# Changes to a nanobody against a bacterial aldehyde-activating protein

A phenylalanine on a strand of the target, an aldehyde-activating protein from Gammaproteobacteria, marked the binding site. Aromatic side chains from the nanobody's CDR2 and CDR3 loops gathered around its ring, and neighboring strands and loops supplied most of the remaining surface. All the structures and binding effects described here were predicted by computation, and none was measured.

Target sequence: MKGECLCGNVKFEIEEEIRNFYQCHCSLCRKVTGAAANAATFVQGTAFRWVSGESGIKSYKKPSGFRSDFCSECGSPVPNSLRDSGMVWIPAGLLDEAVASRISVHLHTKSAAPWELESAECVRLDGGPDSLESLNKLL

Starting nanobody sequence: QWQLVESGGGLVQAGGSLRLSCTASGFSIENMLMGWYRQTAGNEREWVAFIFGNVFIWYADSVKGRFTISRDNAKNTVYLQMNSLKPEDTAVYYCAAIDFETGARSWGQGTPVTVSS

Modelled complex:
């Protein structure tokens, strides 16, 4: 299985089957992604390798120990090692489109953003709206 | 203070079984990546198994099919059931806990396991 950042400079491969992802709704995960949750998984370090672009990775670390690695060109969060665990953290969004995995667990749902909760009548479109005007009518 | 205490190690014949336990105090294991490592004399620690939640479980190839990791959140305890033990499984077994959000890690003191041929 292959993955890459938004600009394609950081590329990696995984020789392990990925079946499950988690979503974490904590405030740190929301801030690092700019989204409602951070979808990810773990793989064995022996099943993971960098293909290219490892030298273009930058890190941000909070005093608490929270760490985010990202591509210096495009800002995509990228895989990083979980300190001496022998495991590698994998952001789900960077993986190939052919991934047949599913989200199977949610973490820190008590910290979820209030706007993540939506009505059961939420409109669902298979693609984008026909126009900006049609989108405005849904908002 | 974060603390991990391993137990259940000992001397066993090849083909036998042991169950290791790791009890945490000072923190909850519920949202932690919990795992077992082992170390033989003169070598670095190697990971054996990890568990996160109920569905994220990994095993080293050398123990797959023989060892089972599990957890009991109510007892704040992680287990390693070791079956079909081989002399090559002789090591000091360490429990570890890793907090994804902070990166904090705790190690236990280790529990020795000896598998005689």
């Amino acid at each position: 299985m292959k993955g890459e950042c938004l600009c394609g400079n950081v590329k990696f491969e995984i020789e392990e089957e990925i079946r499950n992802f988690y979503q974490c709704h904590c405030s740190l995960c929301r801030k690092v992604t700019g989204a409602a949750a951070n979808a990810a998984t773990f793989v064995q370090g022996t099943a993971f390798r960098w293909v290219s672009g490892e030298s273009g990775i930058k890190s941000y670390k909070k005093p608490s120990g929270f760490r985010s690695d990202f591509c210096s060109e495009c800002g995509s969060p990228v895989p990083n090692s979980l300190r001496d665990s022998g495991m590698v953290w994998i952001p789900a969004g960077l993986l190939d489109e052919a991934v047949a995995s599913r989200i199977s667990v949610h973490l820190h749902t008590k910290s979820a953003a209030p706007w993540e909760l939506e009505s059961a009548e939420c409109v669902r479109l298979d693609g984008g709206p026909d126009s900006l005007e049609s989108l405005n009518k849904l908002l | 203070q974060w603390q991990l205490v391993e137990s259940g190690g000992g001397l066993v014949q090849a083909g036998g079984s042991l169950r290791l336990s790791c009890t945490a105090s000072g923190f909850s294991i519920e949202n932690m990546l919990m795992g077992w490592y082992r170390q033989t004399a003169g070598n670095e620690r190697e990971w054996v198994a990890f568990i996160f939640g109920n569905v994220f479980i990994w095993y080293a190839d050398s123990v797959k099919g023989r060892f089972t990791i599990s957890r009991d959140n109510a007892k704040n305890t992680v287990y390693l059931q070791m079956n079909s033990l081989k002399p090559e499984d002789t090591a000091v077994y360490y429990c570890a806990a890793i907090d994804f959000e902070t990166g904090a890690r705790s190690w236990g003191q280790g529990t020795p396991v000896t598998v005689s041929s």

Residues are numbered sequentially along each chain, with no antibody numbering scheme. The central phenylalanine was target F42, which met the binder's F52, W58 and F100 in the starting design. Each variant was made from the incumbent, the best design up to that point, and compared with it.

Variant 1. Y59W in CDR2 and E101D in CDR3 together ranked worse than the starting design. The binder's Y59 had only grazed target Q44, whereas E101 had rested against target C26 and H108 and hydrogen-bonded to the histidine. Aspartate keeps the charge of glutamate with less reach, and tryptophan adds bulk. The variant could not be placed reliably on the target, so neither change could be singled out as the cause. Both were dropped.

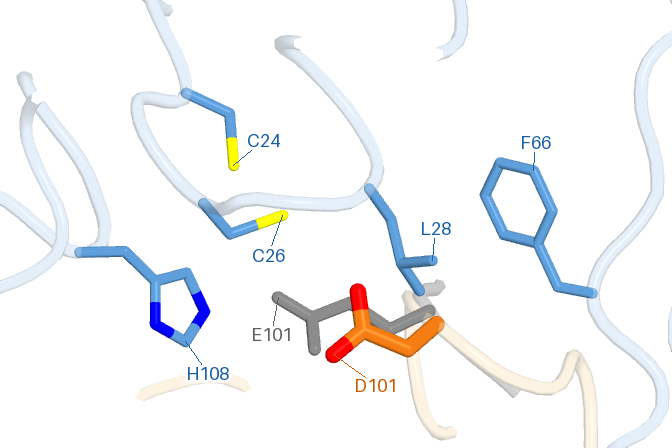
E101D, with the old side chain in gray, the new one in orange, and target C24, C26, L28, F66 and H108 in blue. In every panel, a dashed line is a polar contact in that particular model; only those that persist from model to model count as bonds in the text.

Variant 2. F100V in CDR3 was predicted to be neutral. The binder's phenylalanine had touched target F42 and L82, and the smaller valine kept only the contact with F42. A compact nonpolar side chain apparently served about as well as a ring here. With no advantage, the change was not kept.

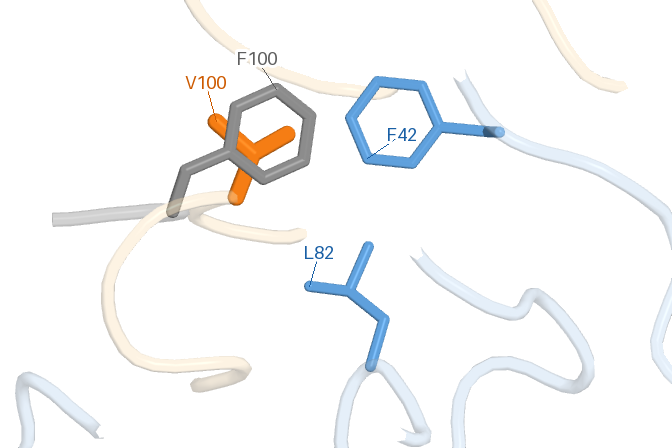
F100V beside target F42 and L82.

Variant 3. F56V in CDR2 was predicted to weaken binding, and the incumbent stayed. The binder's F56 had lain across target N20, F21, Y22 and V105, all on strands. No dependable pose emerged for the variant, but valine, which is short and branches close to the backbone, probably could not cover that surface.

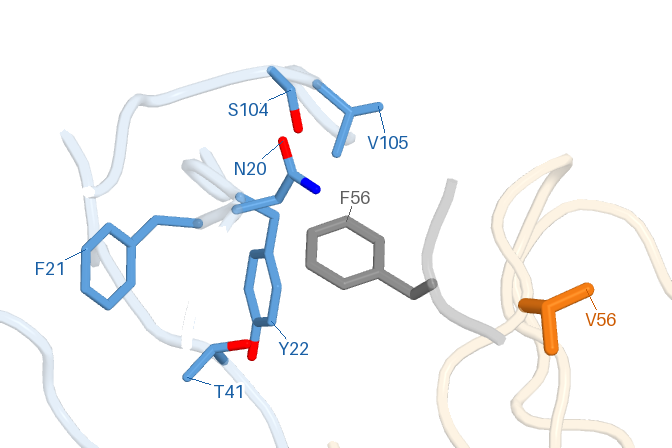
F56V, with the variant laid onto the earlier design's pose, near target N20, F21, Y22 and V105.

Variant 4. F50N in CDR2, combined with I98F in CDR3, ranked about level with the incumbent and was not adopted. The binder's F50 had leaned on target S85 and M87, while I98 had just reached S85. The pair removed one ring and added another near the same target loop. Their effects might have cancelled, but the modelled complex was too uncertain to tell.

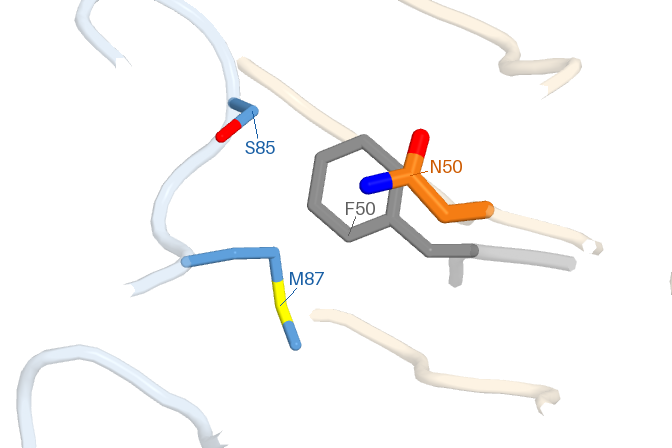
F50N next to target S85 and M87.

Variant 5. F56N was disfavored by the calculation and discarded. It put a small polar amide in place of the ring that had covered target N20, F21, Y22 and V105. The new contacts could not be assigned with confidence. Taken with the valine result, the outcome suggested that binder position 56 needed a sizeable nonpolar side chain.

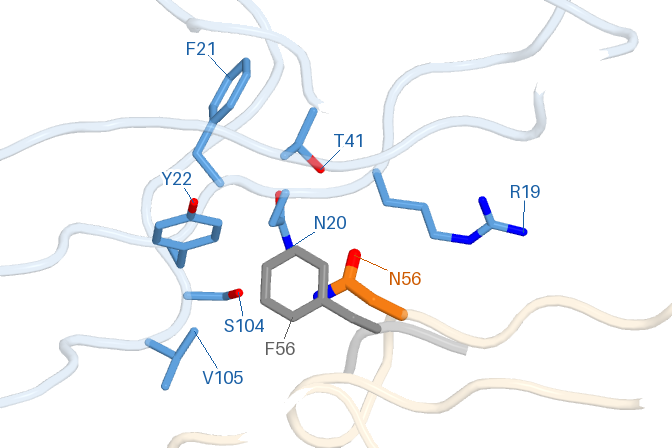
F56N among target N20, F21, Y22, T41 and V105.

Variant 6. F52L in CDR2 and R105S in CDR3 jointly left predicted binding about unchanged. At binder position 52, leucine still met target Y22 and L107 but no longer reached F42. The binder's R105 had hydrogen-bonded to the backbone of target R83 and lain against D84, whereas serine made no lasting contact. Those losses carried no apparent net cost, but the incumbent remained.

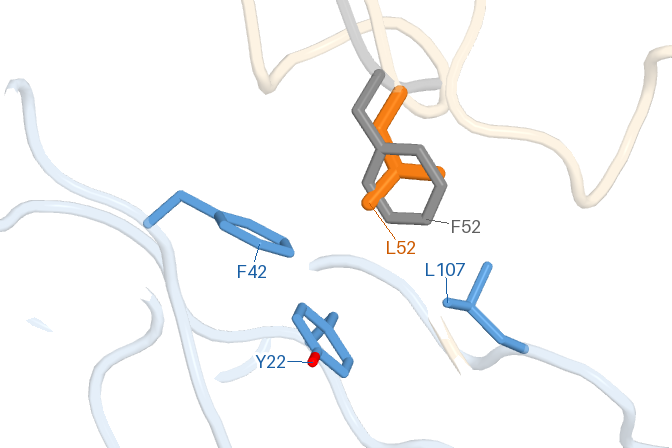
F52L with target Y22, F42 and L107.

Variant 7. E101L was predicted to strengthen binding, and this variant became the incumbent. Leucine gave up the glutamate's contacts with target C26 and H108 and settled against target F66. Elsewhere, the backbone of binder T102 gained a hydrogen bond to target R83, while binder Y37 and R105 lost theirs to the backbones of target D84 and R83, respectively. Burying a carboxylate means stripping away its water, so a nonpolar side chain plausibly suited this spot beside an aromatic ring better.

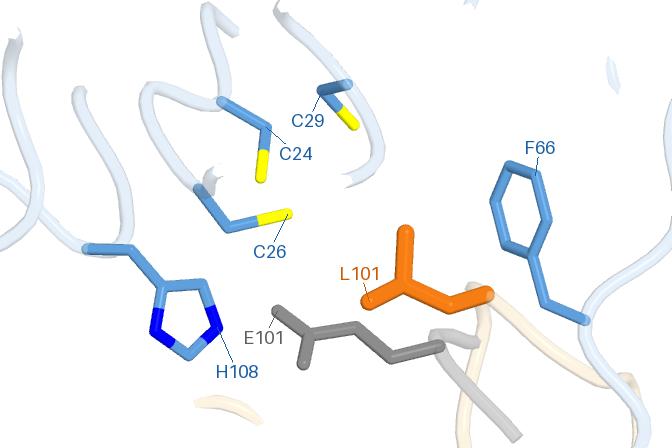
E101L near target C24, C26, C29, F66 and H108.

Variant 8. I98L ranked about the same as the new incumbent and was set aside. Where the binder's isoleucine had skimmed target S85, leucine rested on target L82. Binder Y37 recovered its hydrogen bond to the backbone of target D84, but binder T102 lost its bond to target R83. Moving the branch point of the side chain seemed only to trade comparable contacts along one loop.

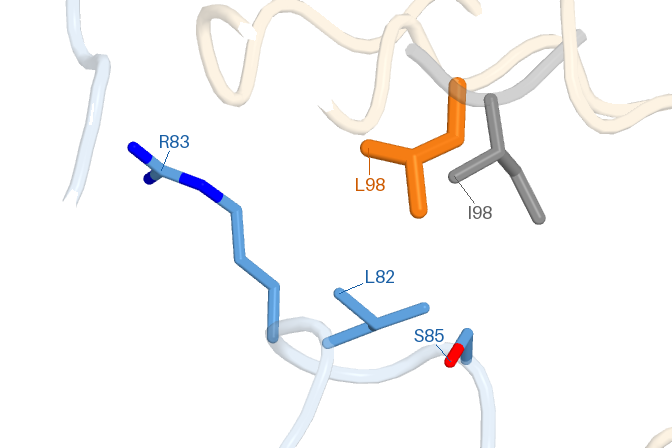
I98L alongside target L82, R83 and S85.

Variant 9. Y59Q was neither favored nor disfavored by the calculation. Tyrosine and glutamine alike made only glancing contact with target Q44. This binder position lay at the rim of the interface, which probably explained why losing the ring mattered so little. The incumbent kept its tyrosine.

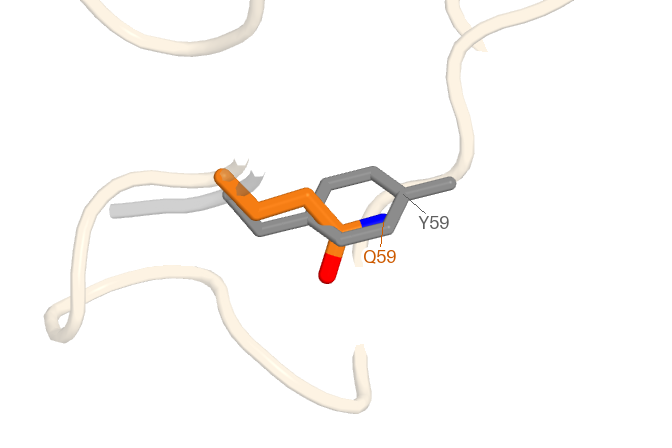
Y59Q, with no target residue close enough to be drawn.

Variant 10. I98F, this time alone, was predicted to be beneficial and was carried forward with L101. The ring lay against target D84 and S85, where isoleucine had hardly reached the serine. Broader coverage of this loop seemed to outweigh the loss of the backbone hydrogen bond from binder T102 to target R83. Variant 4 had contained the same change, but it also carried F50N and lacked L101, so the two were not a clean comparison.

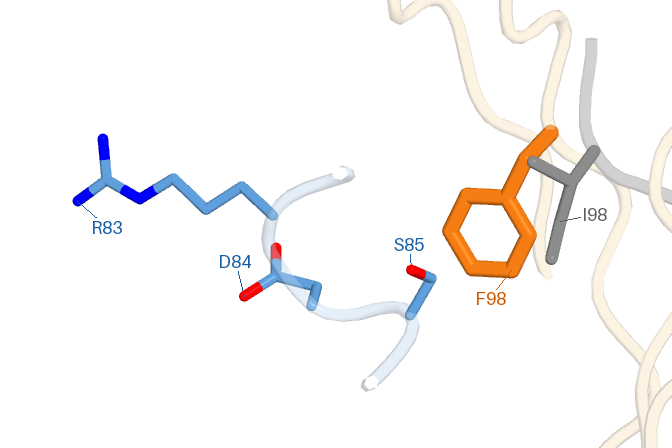
I98F beside target R83, D84 and S85.

Variant 11. F56M ranked better and joined L101 and F98 in the incumbent. Methionine preserved the contacts with target N20, Y22 and V105 and reached T41 in place of F21, while the neighboring binder V55 came away from target N20. Position 56 therefore did not require a ring. A long, flexible, nonpolar chain may have followed the strand surface more closely than a rigid one.

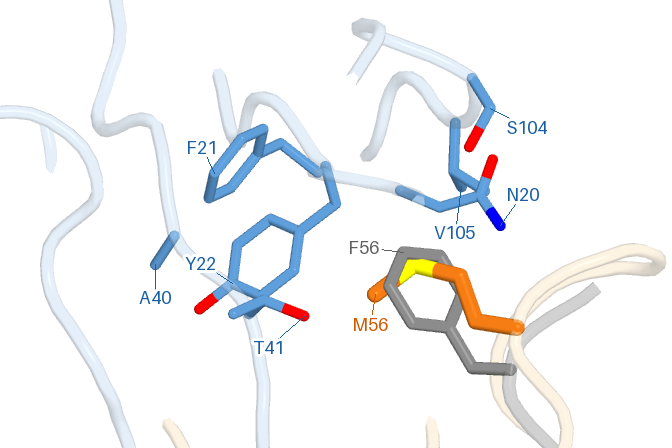
F56M among target N20, F21, Y22, T41 and V105.

Variant 12. M56Q was predicted to be strongly deleterious, and methionine stayed. Glutamine still touched target N20 and formed hydrogen bonds to its backbone and to target T41, but it lost the packing against target Y22 and V105. Because the two side chains are similar in length, polarity was the likely cause. An amide already makes good hydrogen bonds with water, so the new ones probably did little to repay the lost nonpolar contact.

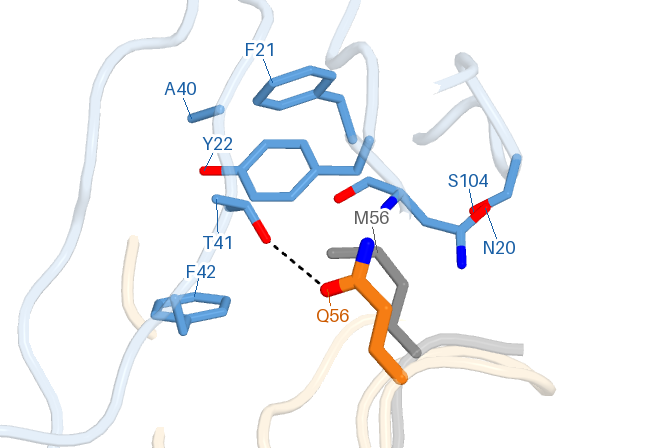
M56Q near target N20, F21, Y22, A40 and T41.

Variant 13. T102Q in CDR3 had little effect on predicted binding and was not retained. The binder's threonine had lightly brushed target S64, G65 and F66. Glutamine made a hydrogen bond to S64, but the adjacent binder L101 lost its contact with target F66. The gain and the loss may have offset each other.

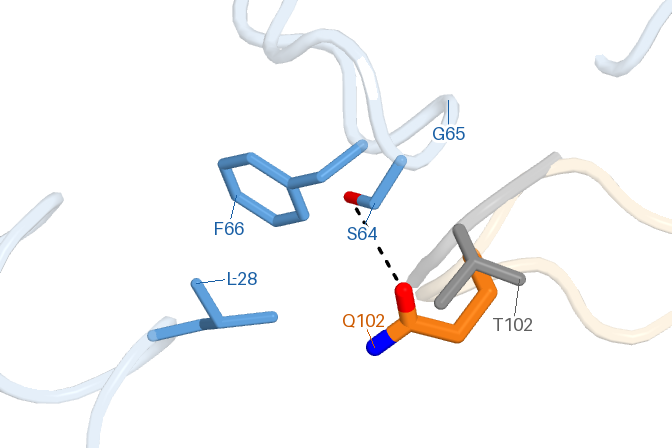
T102Q with target L28, S64, G65 and F66.

Variant 14. F52L and R105S, now made on a design carrying M56, F98 and L101, were favored by the calculation, and both were kept. As before, leucine held target Y22 and L107 and released F42. Serine had no stable partner, whereas the arginine in this incumbent had formed a salt bridge with target D84. Elsewhere, binder N31 gained a hydrogen bond to the backbone of target H108, and binder V55 and F98 reached target S104 and L82, respectively. Binder W58 lost a hydrogen bond to target E16, and binder L101 left target F66. Since the same pair had been neutral in variant 6, its benefit appeared to depend on the intervening changes, perhaps through a resettling of the interface. Neither member could be credited alone.

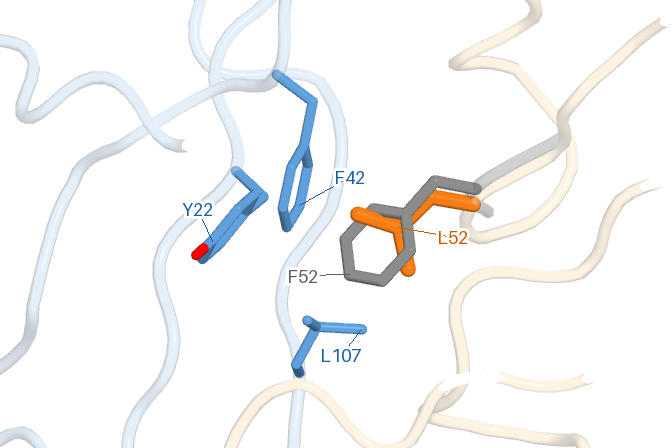
F52L next to target Y22, F42 and L107.

Variant 15. G103E in CDR3 was predicted to be neutral, so glycine remained. The binder's G103 had been only marginally in touch with target G65 and R83. Glutamate formed salt bridges with target K61 and R67 and lay along the arginine, and binder W58 regained its hydrogen bond to target E16. These gains did not explain the flat result, although salt bridges near solvent often return little more than they cost in lost hydration and mobility.

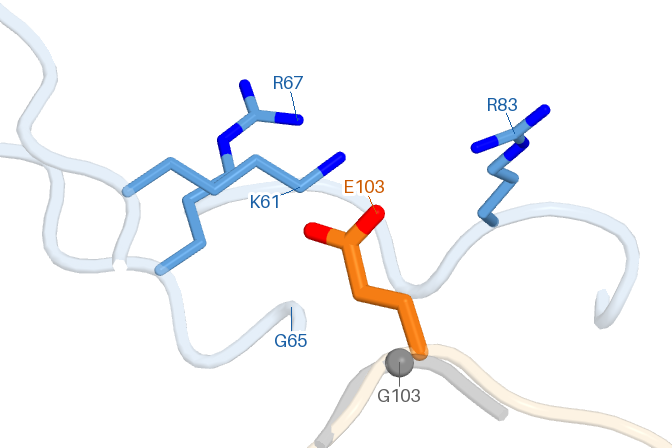
G103E near target K61, G65, R67 and R83.

Variant 16. G53R and Y59G, both in CDR2, were together predicted to weaken binding and were dropped. Arginine pressed against target V105 and L107, where glycine had scarcely met V105, and binder position 59 stayed at the fringe of target Q44. Meanwhile, binder N31 lost its hydrogen bond to target H108, and binder L52 and V55 parted from target L107 and S104. The bulky arginine may have displaced its neighbors, or the new glycine may have loosened the backbone. The pairing left both possibilities open.

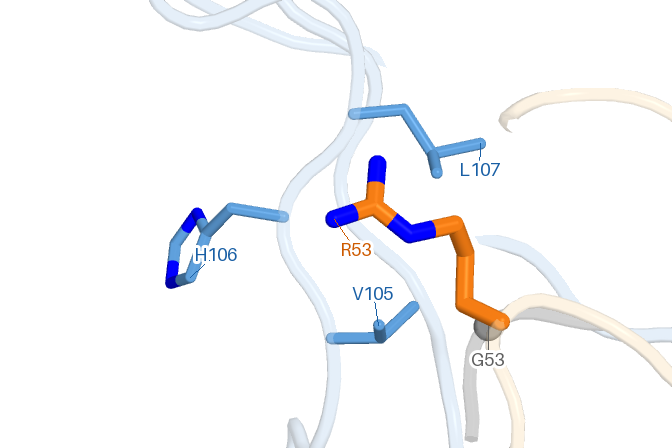
G53R beside target V105, H106 and L107.

Variant 17. F98I and F100V, made together in CDR3, ranked better and gave a new incumbent. Restoring isoleucine at binder position 98 kept the contact with target L82 but gave up D84 and S85. Valine at position 100 retained only target F42, where the ring had also touched Y22, L82 and L107. Further along the loop, binder L101 returned to target F66, and binder T102 settled against target G65 and F66. Removing both rings may have let CDR3 seat more closely there. In earlier settings F100V had been neutral and F98 favored, so the gain probably depended on the combination or its surroundings.

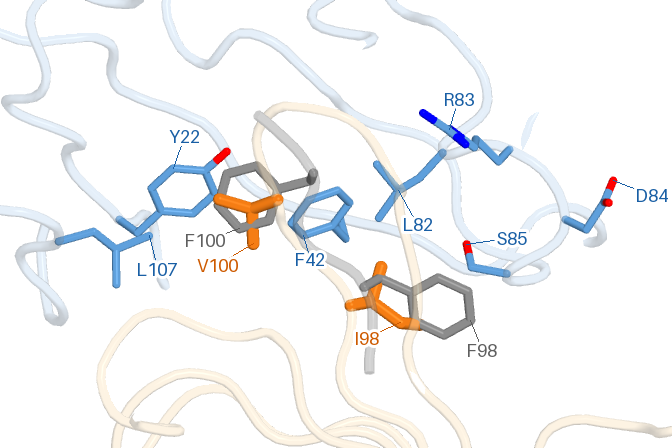
F100V and F98I among target Y22, F42, L82, D84, S85 and L107.

Variant 18. T102A was predicted to be deleterious, and threonine was retained. In the incumbent, the binder's T102 had fitted against target G65 and F66 and made a backbone hydrogen bond to target R83. Alanine kept only faint contact with those residues, and a new contact between binder L33 and target F42 did not make up the difference. The extra bulk of threonine probably helped hold this part of CDR3 in place.

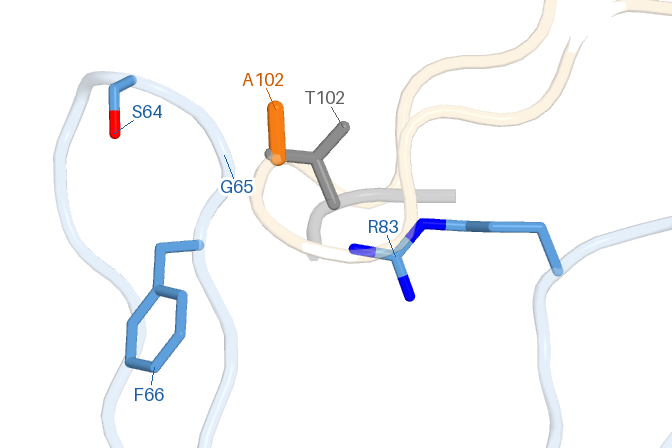
T102A with target S64, G65, F66 and R83.

The best design overall was variant 17, which differed from the start by F52L, F56M, F100V, E101L and R105S. It ranked far better than the starting design, and its interface was predicted with confidence.

Final nanobody sequence: QWQLVESGGGLVQAGGSLRLSCTASGFSIENMLMGWYRQTAGNEREWVAFILGNVMIWYADSVKGRFTISRDNAKNTVYLQMNSLKPEDTAVYYCAAIDVLTGASSWGQGTPVTVSS

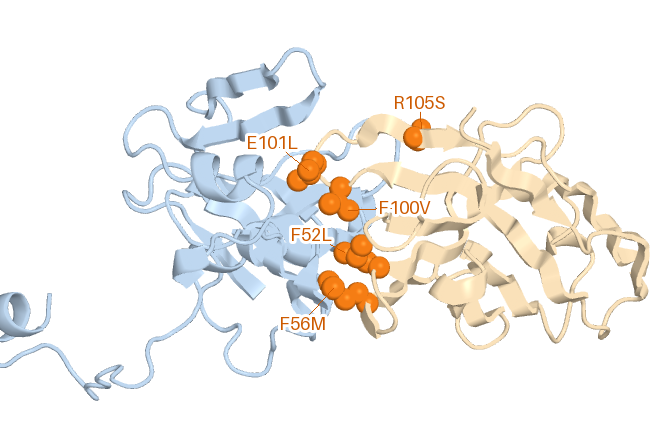
The whole final complex, with the target in pale blue, the binder in pale orange, and the side chains that differ from the start as orange spheres.

Against this target, the predictions favored nonpolar side chains sized to fit the surface around F42. The clearest preference was at binder position 56, where the final methionine spanned target N20, F21, Y22, T41 and V105. A long hydrophobic chain ranked best there, while short or polar replacements were disfavored, glutamine strongly so. Nearby, leucine at binder position 52 sufficed to cover target Y22 and L107.

In CDR3, the calculation favored a compact, largely aliphatic set: I98 against target L82, V100 against target F42, and L101, in place of an acid, against target C26 and F66. Position 102 was better served by threonine than by alanine beside target G65 and F66, and position 105 did not need arginine.

Unchanged residues completed the modelled interface. Binder W58 lay against target F42 and M87 and hydrogen-bonded to the F42 backbone, while binder N31 and Y37 bonded to the backbones of target H108 and S85, respectively. Binder W47 met target Q44, binder F50 met target S85 and M87, and binder V55 met target S104. None of these was changed alone, so their importance was inferred only from the structure.

The predictions gave no reward for simply adding hydrogen bonds or salt bridges at binder positions 56, 102 or 103, and they disfavored the pairs Y59W with E101D and G53R with Y59G. They favored preserving nonpolar coverage of the target's strands and judging each change in its current setting, since a pair that was neutral on one incumbent was beneficial on another.